Designing a minibinder against an ArsR family regulator

A protein surface that mixes oily side chains with polar and charged ones poses a chemical problem. A binder can gain by covering the oily parts, but any polar group it buries loses its water and needs a new partner. The mostly helical site considered here, on an ArsR family transcriptional regulator from Eubacteriales, presented such a mixture. All binding effects were predictions drawn from computer-built interfaces, so neither structures nor outcomes were measured.

Target sequence: MFESRFKALGEPTRLNIIKLLSFKDLCVCELEEIMQISQPRISQHLKVLKQSGLVKERKEGQRRVCSLNTALLNNTMEEFMDYIAKPLQEIPELNEAYERLVDLDGESCTRKLKQ

Starting binder: SSFEFIYEMLEFFLEFMEFMFEDLEENGPVSEEQREEAEQKLEELKEALDEFKEGLEQDNYLEIVEAIEEFAEAFLELIKLFSEIEEENEQ

Co-folded model of the target and the binder:
């Protein structure tokens, strides 16, 4: 769940789509025209964003209109900030990854990220 | 690298916060105290990003981690402030 939102946000084109949708609801054809990116590529990015829940889609006549899930985006950013600001030693799922990170550096993870 | 990716995401987060503040100012009253606090936190975000970038250029992981922590603290405080402004404007 967290990983899918992280993946959705971790690509420049998808971030630009989110920024555009924060201004206005847009359909796929409008996104294609504004961004100058082919419809197949826009559709691929929108699929990822919709699967993450960050973008919603509704049908207005024959048009599929995309909107930003602003509340979920804000929550995702808060959760992301809380996660990446934690010292690695305090994240149980990453204890083994932390040990490998230190080994790859080969020198030091200086003072274990402030002990 | 992973840190470069995180840096790009934090740049996006800063730009989004700047946009949100401009939107809040256009759609309702913002007190002088709220404006000063928002501007201070936005500046703290920018300074933390500058420190992050410097850490990337010097391969200084401690500086990078400290910059991320500083960014996160200011970011979370700014989100709280924006929520307060929105709540006041809904009254």
């Amino acid at each position: 769940m967290f990983e899918s939102r992280f993946k959705a946000l971790g690509e420049p084109t998808r971030l630009n789509i989110i920024k555009l949708l924060s201004f206005k609801d847009l359909c796929v054809c409008e996104l294609e025209e504004i961004m100058q990116i082919s419809q197949p590529r826009i559709s691929q990015h929108l699929k990822v964003l919709k699967q993450s829940g960050l973008v919603k889609e509704r049908k207005e006549g024959q048009r599929r209109v995309c909107s930003l899930n602003t509340a979920l985006l804000n929550n995702t950013m808060e959760e992301f900030m809380d996660y990446i600001a934690k010292p690695l030693q305090e994240i149980p799922e990453l204890n083994e990854a932390y040990e490998r990170l230190v080994d790859l550096d080969g020198e030091s993870c200086t003072r274990k990220l402030k002990q | 690298s992973s840190f470069e990716f995180i840096y790009e995401m934090l740049e996006f987060f800063l730009e989004f916060m700047e946009f949100m503040f401009e939107d809040l100012e256009e759609n309702g009253p913002v007190s002088e105290e709220q404006r000063e606090e928002a501007e201070q936190k936005l500046e703290e975000l920018k300074e933390a990003l500058d420190e992050f970038k410097e850490g990337l250029e010097q391969d200084n992981y401690l500086e990078i981690v400290e910059a991320i922590e500083e960014f996160a603290e200011a970011f979370l405080e700014l989100i709280k402030l924006f929520s307060e402004i929105e709540e006041e404007n809904e009254q």

The starting design, a helical minibinder of 91 residues, could not be placed on the target with confidence. Each variant carried one or two swaps in the binder and was compared with the baseline, meaning the best design up to that point.

1. F13W enlarged an aromatic side chain in the binder's first helix. With the starting pose uncertain, F13 had no assignable partners. On a quick computational pass, the swap seemed to hurt binding, and it was dropped. The variant also lacked a reliable pose, so contacts could not explain the loss.

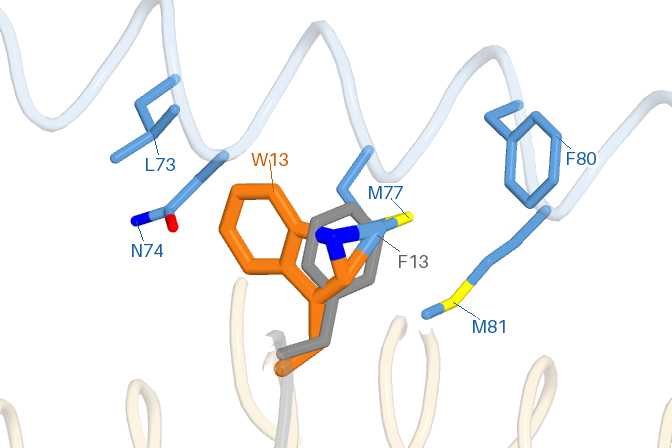
F13W near target L73, N74, M77, F80 and M81, with the old side chain in gray, the new one in orange and target residues in blue. Dashes in these pictures mark polar contacts in a single prediction; the text counts only contacts that most of the models share.

2. M17K put a lysine in the first helix, and A48F put a ring in the second. Neither old residue had known contacts. When introduced together, the swaps improved predicted binding, and both entered the baseline. The binder now took a defined pose, in which K17 hydrogen-bonded to target N74 and F48 made no consistent contact. The polar link may have helped fix the helix's position, although an indirect effect of F48 could not be excluded.

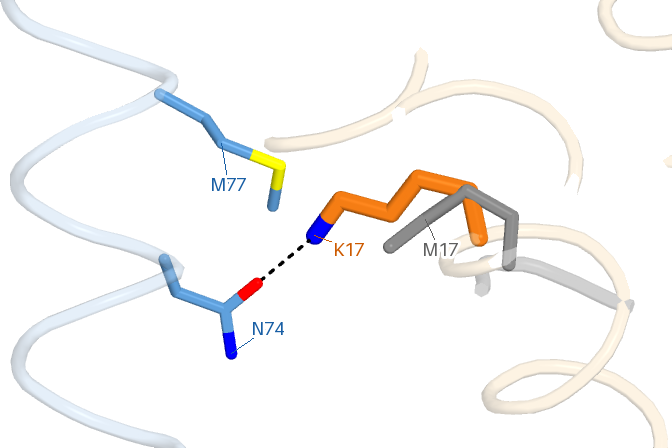
M17K with target N74 and M77.

3. F13R was paired with F75M, in the third helix. In the baseline, F13 lay against target M77, F80 and M81, and F75 shared the same methionines. With both swaps in place, predicted binding fell sharply, and the variant was discarded. No dependable pose remained. A charge on this oily patch was probably costly, as perhaps was trading a rigid ring for a flexible chain, but the effects could not be separated.

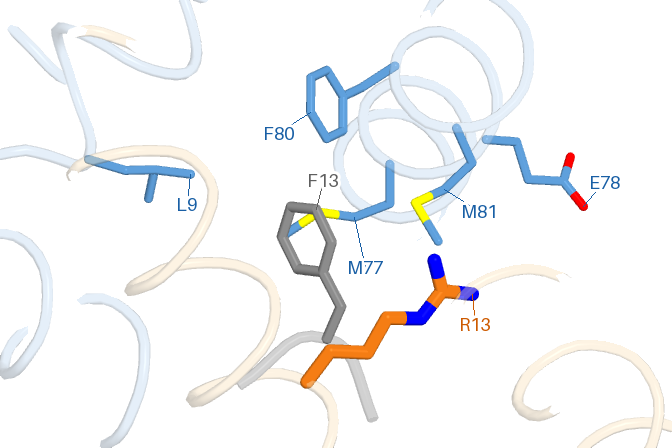
F13R with target L9, M77, E78, F80 and M81.

4. F13L replaced the ring resting on target M77, F80 and M81 with a smaller, branched hydrocarbon. The substitution greatly reduced predicted affinity and was not kept. The pose again became uncertain. Since leucine is also nonpolar, oiliness alone seemed insufficient here. Together with the earlier tryptophan result, this suggested a need for phenylalanine's particular size and flat shape.

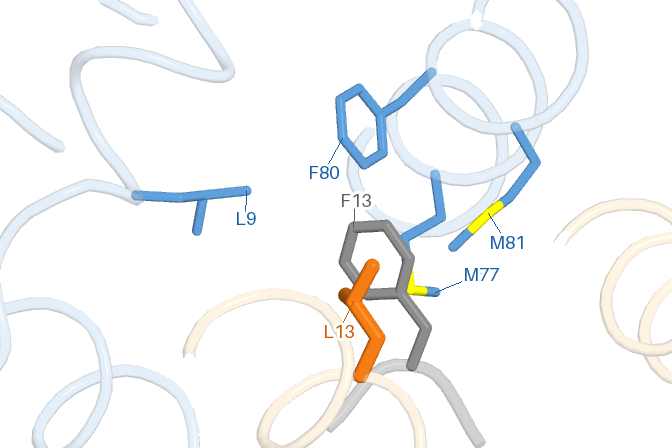
F13L with target L9, M77, F80 and M81.

5. F3H changed a residue near the binder's N terminus that had no lasting target contact, while F75E changed the ring on target M77 and M81. The complex was predicted to be far weaker than the baseline, which stood. The variant could not be placed reliably. A carboxylate against methionines was the likelier cause, since it would shed water without gaining a partner, but F3H was never tested alone.

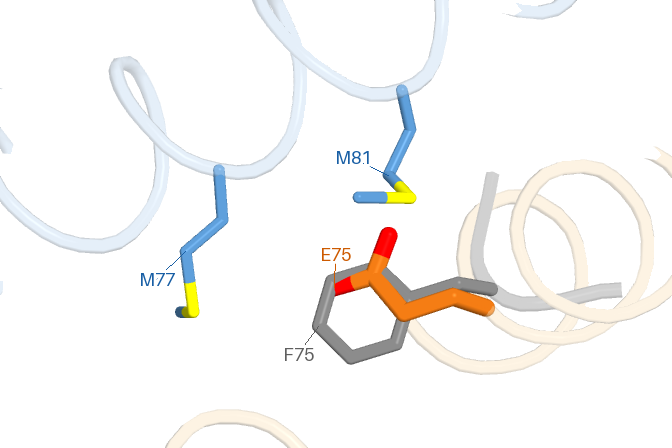
F75E with target M77 and M81.

6. E69Q turned an acid in the third helix into its neutral amide. E69 had only grazed target I84, K86, P87 and L88. A quick calculation suggested that the swap helped binding, and it joined the baseline. Q69 still just brushed target I84, K86 and P87, so the contacts offered little explanation. Removing charge beside a largely nonpolar edge may have helped, particularly as both proteins were rich in acidic residues.

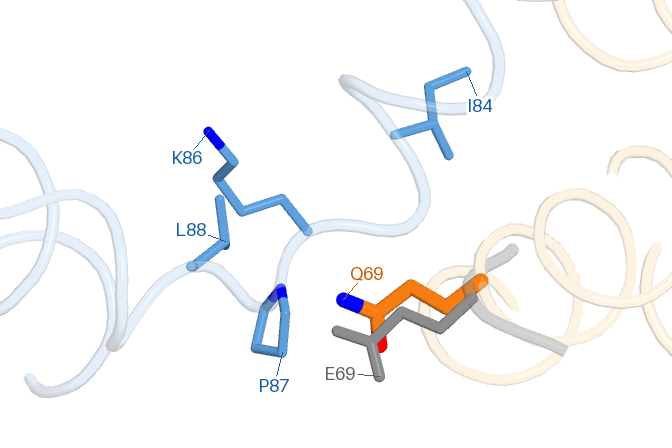
E69Q with target I84, K86, P87 and L88.

7. F12Y added a hydroxyl to a first-helix ring that contacted target L15, I18 and K19. I79H replaced a third-helix residue lying against target E78. Introduced together, they had little effect on predicted binding, and neither was retained. Y12 rested on target I18, K19 and L73, while H79 stayed against target E78 and hydrogen-bonded to it. Binder F16 lost touch with target S22. Gains and losses may have cancelled, and an exposed hydrogen bond often adds little because water already satisfies both partners.

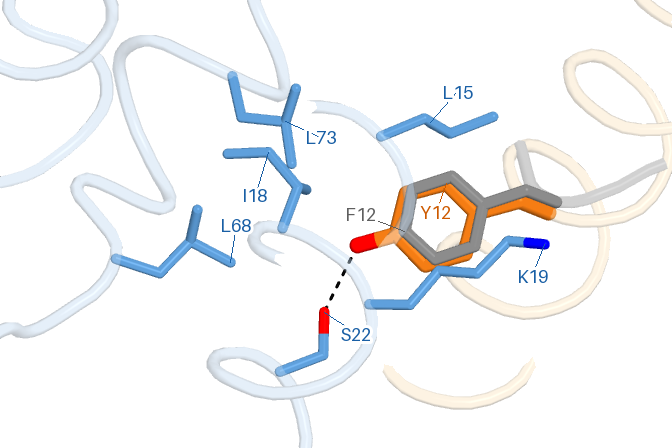
F12Y with target L15, I18, K19, S22, L68 and L73.

8. K17V exchanged the lysine that hydrogen-bonded to target N74 for a short, nonpolar side chain. With valine in place, computed binding fell steeply, so K17 stayed. V17 made no steady contact, and the pose shifted. Binder L10 reached target F80 and I84 and binder F13 reached target F6, but binder F5 left target E11, P12 and L15. This single swap supported the idea that the lysine held the helix in register. Neither valine nor the original methionine could offer the same hydrogen bond.

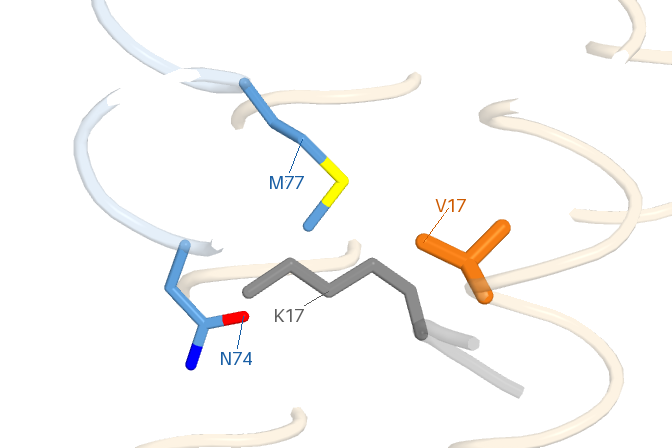
K17V with target N74 and M77.

9. M9L and F71L placed leucines in the first and third helices, where M9 had touched target F80 and F71 had touched target M81. The double substitution reduced predicted affinity and was set aside. The new leucine at 9 only skimmed target F6 and L15, and the one at 71 had no stable partner. Binder F5 also lost target E11 and P12, and binder F75 lost target M77. Leucine may have lacked the reach needed at either position or both.

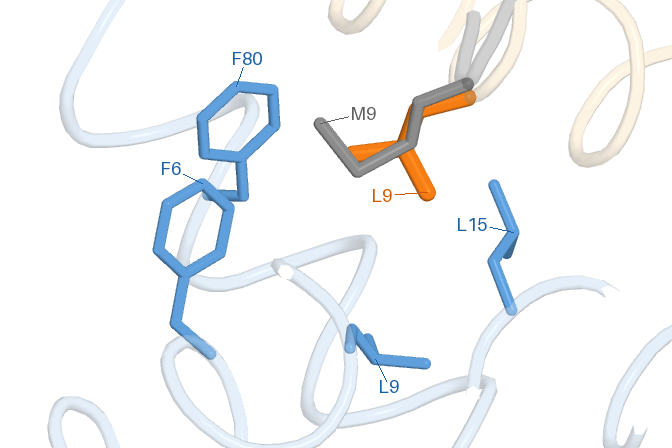
M9L with target F6, L9, L15 and F80.

10. F5T put a small polar residue early in the first helix, where F5 had covered target G10, E11, P12 and L15. The complex was predicted to be less tight than the baseline, and F5 was kept. T5 found no consistent contact, although binder L10 gained one with target F80. Glycine and proline can offer a shallow surface well suited to a flat ring, and threonine was probably too small to cover it.

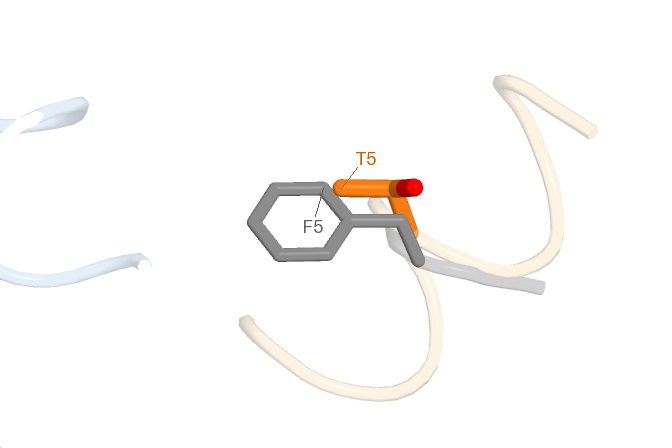
F5T, with the old binder laid onto the new pose and no target residue close enough to be drawn.

11. F16A cut a first-helix ring back to a methyl group. F16 had spanned target S22, L68, T70, L73 and M77. At first pass, the model indicated that the swap hurt binding badly, and it went no further. A16 made no lasting contact, and binder I68 came away from target I84. A new salt bridge between binder E15 and target K19 evidently did not compensate. Leaving this part of the site untouched may have loosened the wider interface.

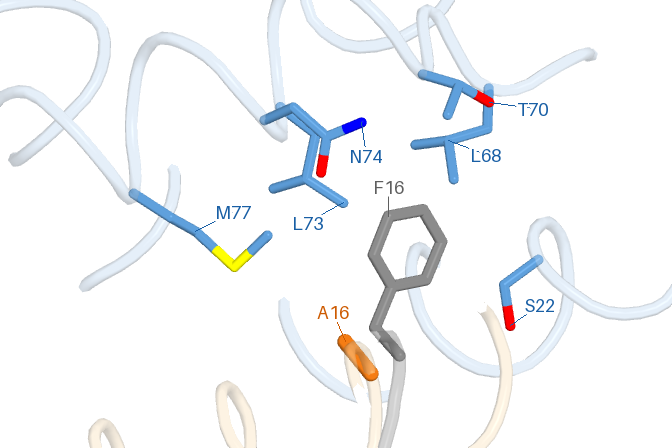
F16A with target S22, L68, T70, L73, N74 and M77.

12. E8I replaced the first-helix glutamate that formed a salt bridge with target K19, and I79T replaced the isoleucine against target E78. When introduced together, they impaired predicted binding, and both were dropped. T79 kept its contact, but I8 only grazed target L15. Binder E15 paired with target K19 instead, and binder F13 gained target L9, while binder F5 lost target E11, P12 and L15. Losing the original charge pair was a plausible cause, though this variant did not isolate it.

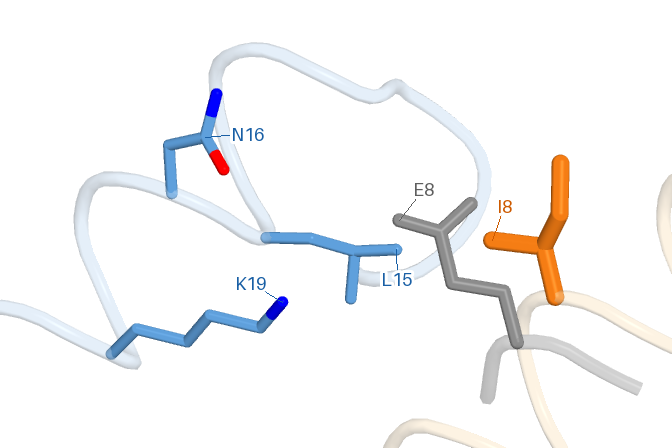
E8I with target L15, N16 and K19.

13. F16N put a small amide in place of the ring on target S22, L68, T70, L73 and M77. With asparagine there, predicted binding stayed about level, and the baseline was unchanged. N16 touched only target M77, and binder M20 lost target N74. The ring was therefore apparently not essential, despite the alanine result. Asparagine may have preserved just enough bulk and suited the polar neighbours, but the contacts did not fully explain its tolerance.

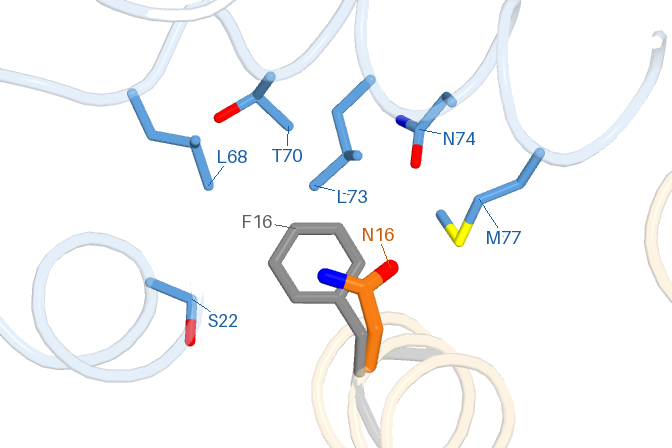
F16N with target S22, L68, T70, L73, N74 and M77.

14. F12L replaced the ring on target L15, I18 and K19, and Q69L replaced the amide that brushed target I84, K86 and P87. The pair lowered predicted affinity and was not carried forward. In a shifted pose, L12 kept target L15 and K19, and L69 settled on target A85. Binder M9 gained target L9 and binder L10 gained target F80 and I84, but binder F5 left target G10, E11 and P12. Either swap could have caused the shift, and the new nonpolar contacts apparently did not repay what was lost.

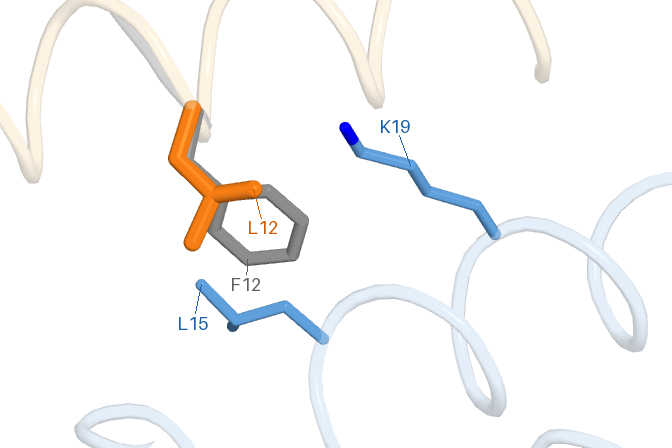
F12L with target L15 and K19, the old binder laid onto the new pose.

15. F13K and M20L both altered the first helix, where F13 sat on target M77, F80 and M81 and M20 touched target N74. The modelled complex was much weaker than the baseline, and the variant was rejected. It had no trustworthy pose. M20L may have contributed, but the result matched the other replacements of F13, and a lysine's charge would be poorly accommodated on that nonpolar patch.

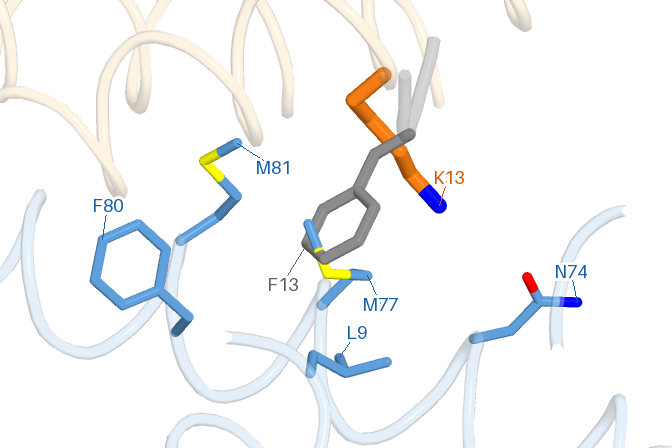
F13K with target L9, N74, M77, F80 and M81.

16. E8V alone replaced the glutamate paired with target K19. On a quick pass through the model, it seemed to hurt binding, so E8 remained. V8 made only glancing contact with target L15. As with E8I, binder F13 reached target L9 and binder E15 took up the salt bridge. The substitute pairing apparently fell short of the original, and the low helix propensity of valine and isoleucine may have added to the cost.

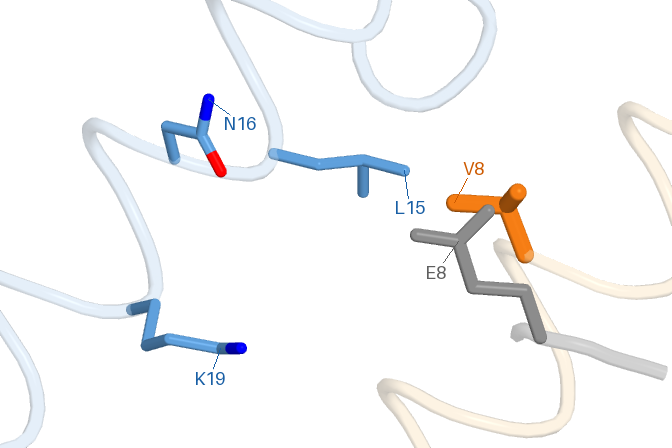
E8V with target L15, N16 and K19.

17. F19R put an arginine in the first helix, where F19 had made only faint contact with target S22. When introduced into the binder, it greatly improved predicted binding and became part of the baseline. R19 hydrogen-bonded to both the side chain and backbone of target S22 and lay against target S22 and F23, while binder M20 lost target N74. Arginine probably suited this mixed edge because it offered reach, hydrogen-bond donors and a flat group able to rest against a ring.

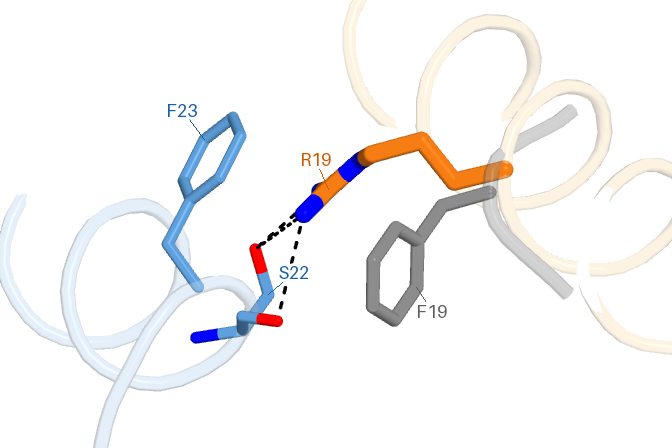
F19R with target S22 and F23.

That variant was the best overall. It carried M17K, A48F, E69Q and F19R, had a confidently modelled interface, and was predicted to bind far better than the starting design.

Final binder: SSFEFIYEMLEFFLEFKERMFEDLEENGPVSEEQREEAEQKLEELKEFLDEFKEGLEQDNYLEIVEAIQEFAEAFLELIKLFSEIEEENEQ

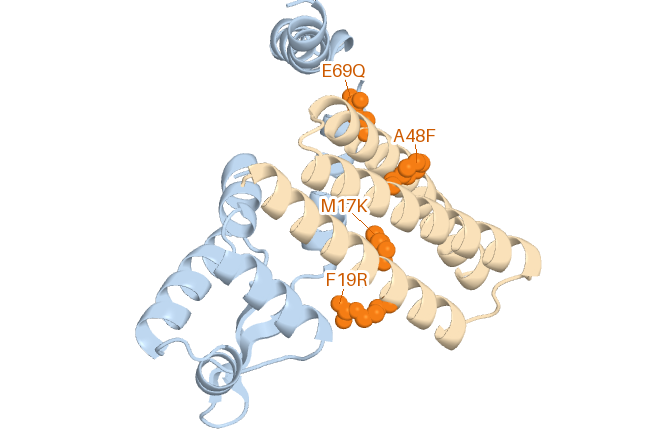
The whole final complex, with the target in pale blue, the binder in pale orange and side chains that differ from the start as orange spheres.

The predictions favored a nonpolar core around target M77, F80 and M81, covered by the binder's first and third helices. Binder position 13 had the clearest preference, for phenylalanine. M9, F71 and F75 also appeared worth keeping, though they were changed only in pairs of swaps, while L10, I68, A72 and L76 extended the packing untested. Beyond the core, the models favored a ring at binder position 5 over target G10 to P12, and probably one at 12 beside target I18 and K19. Position 16 accepted phenylalanine or asparagine, but not alanine.

Around that core, the predictions favored well-placed polar side chains on the binder: glutamate at 8 for target K19, lysine at 17 for target N74, and arginine at 19 for target S22 and F23. Glutamine was preferred to glutamate at 69. They argued against putting charges on the methionine patch, shrinking core rings to leucine, and replacing the polar anchors with short hydrocarbons.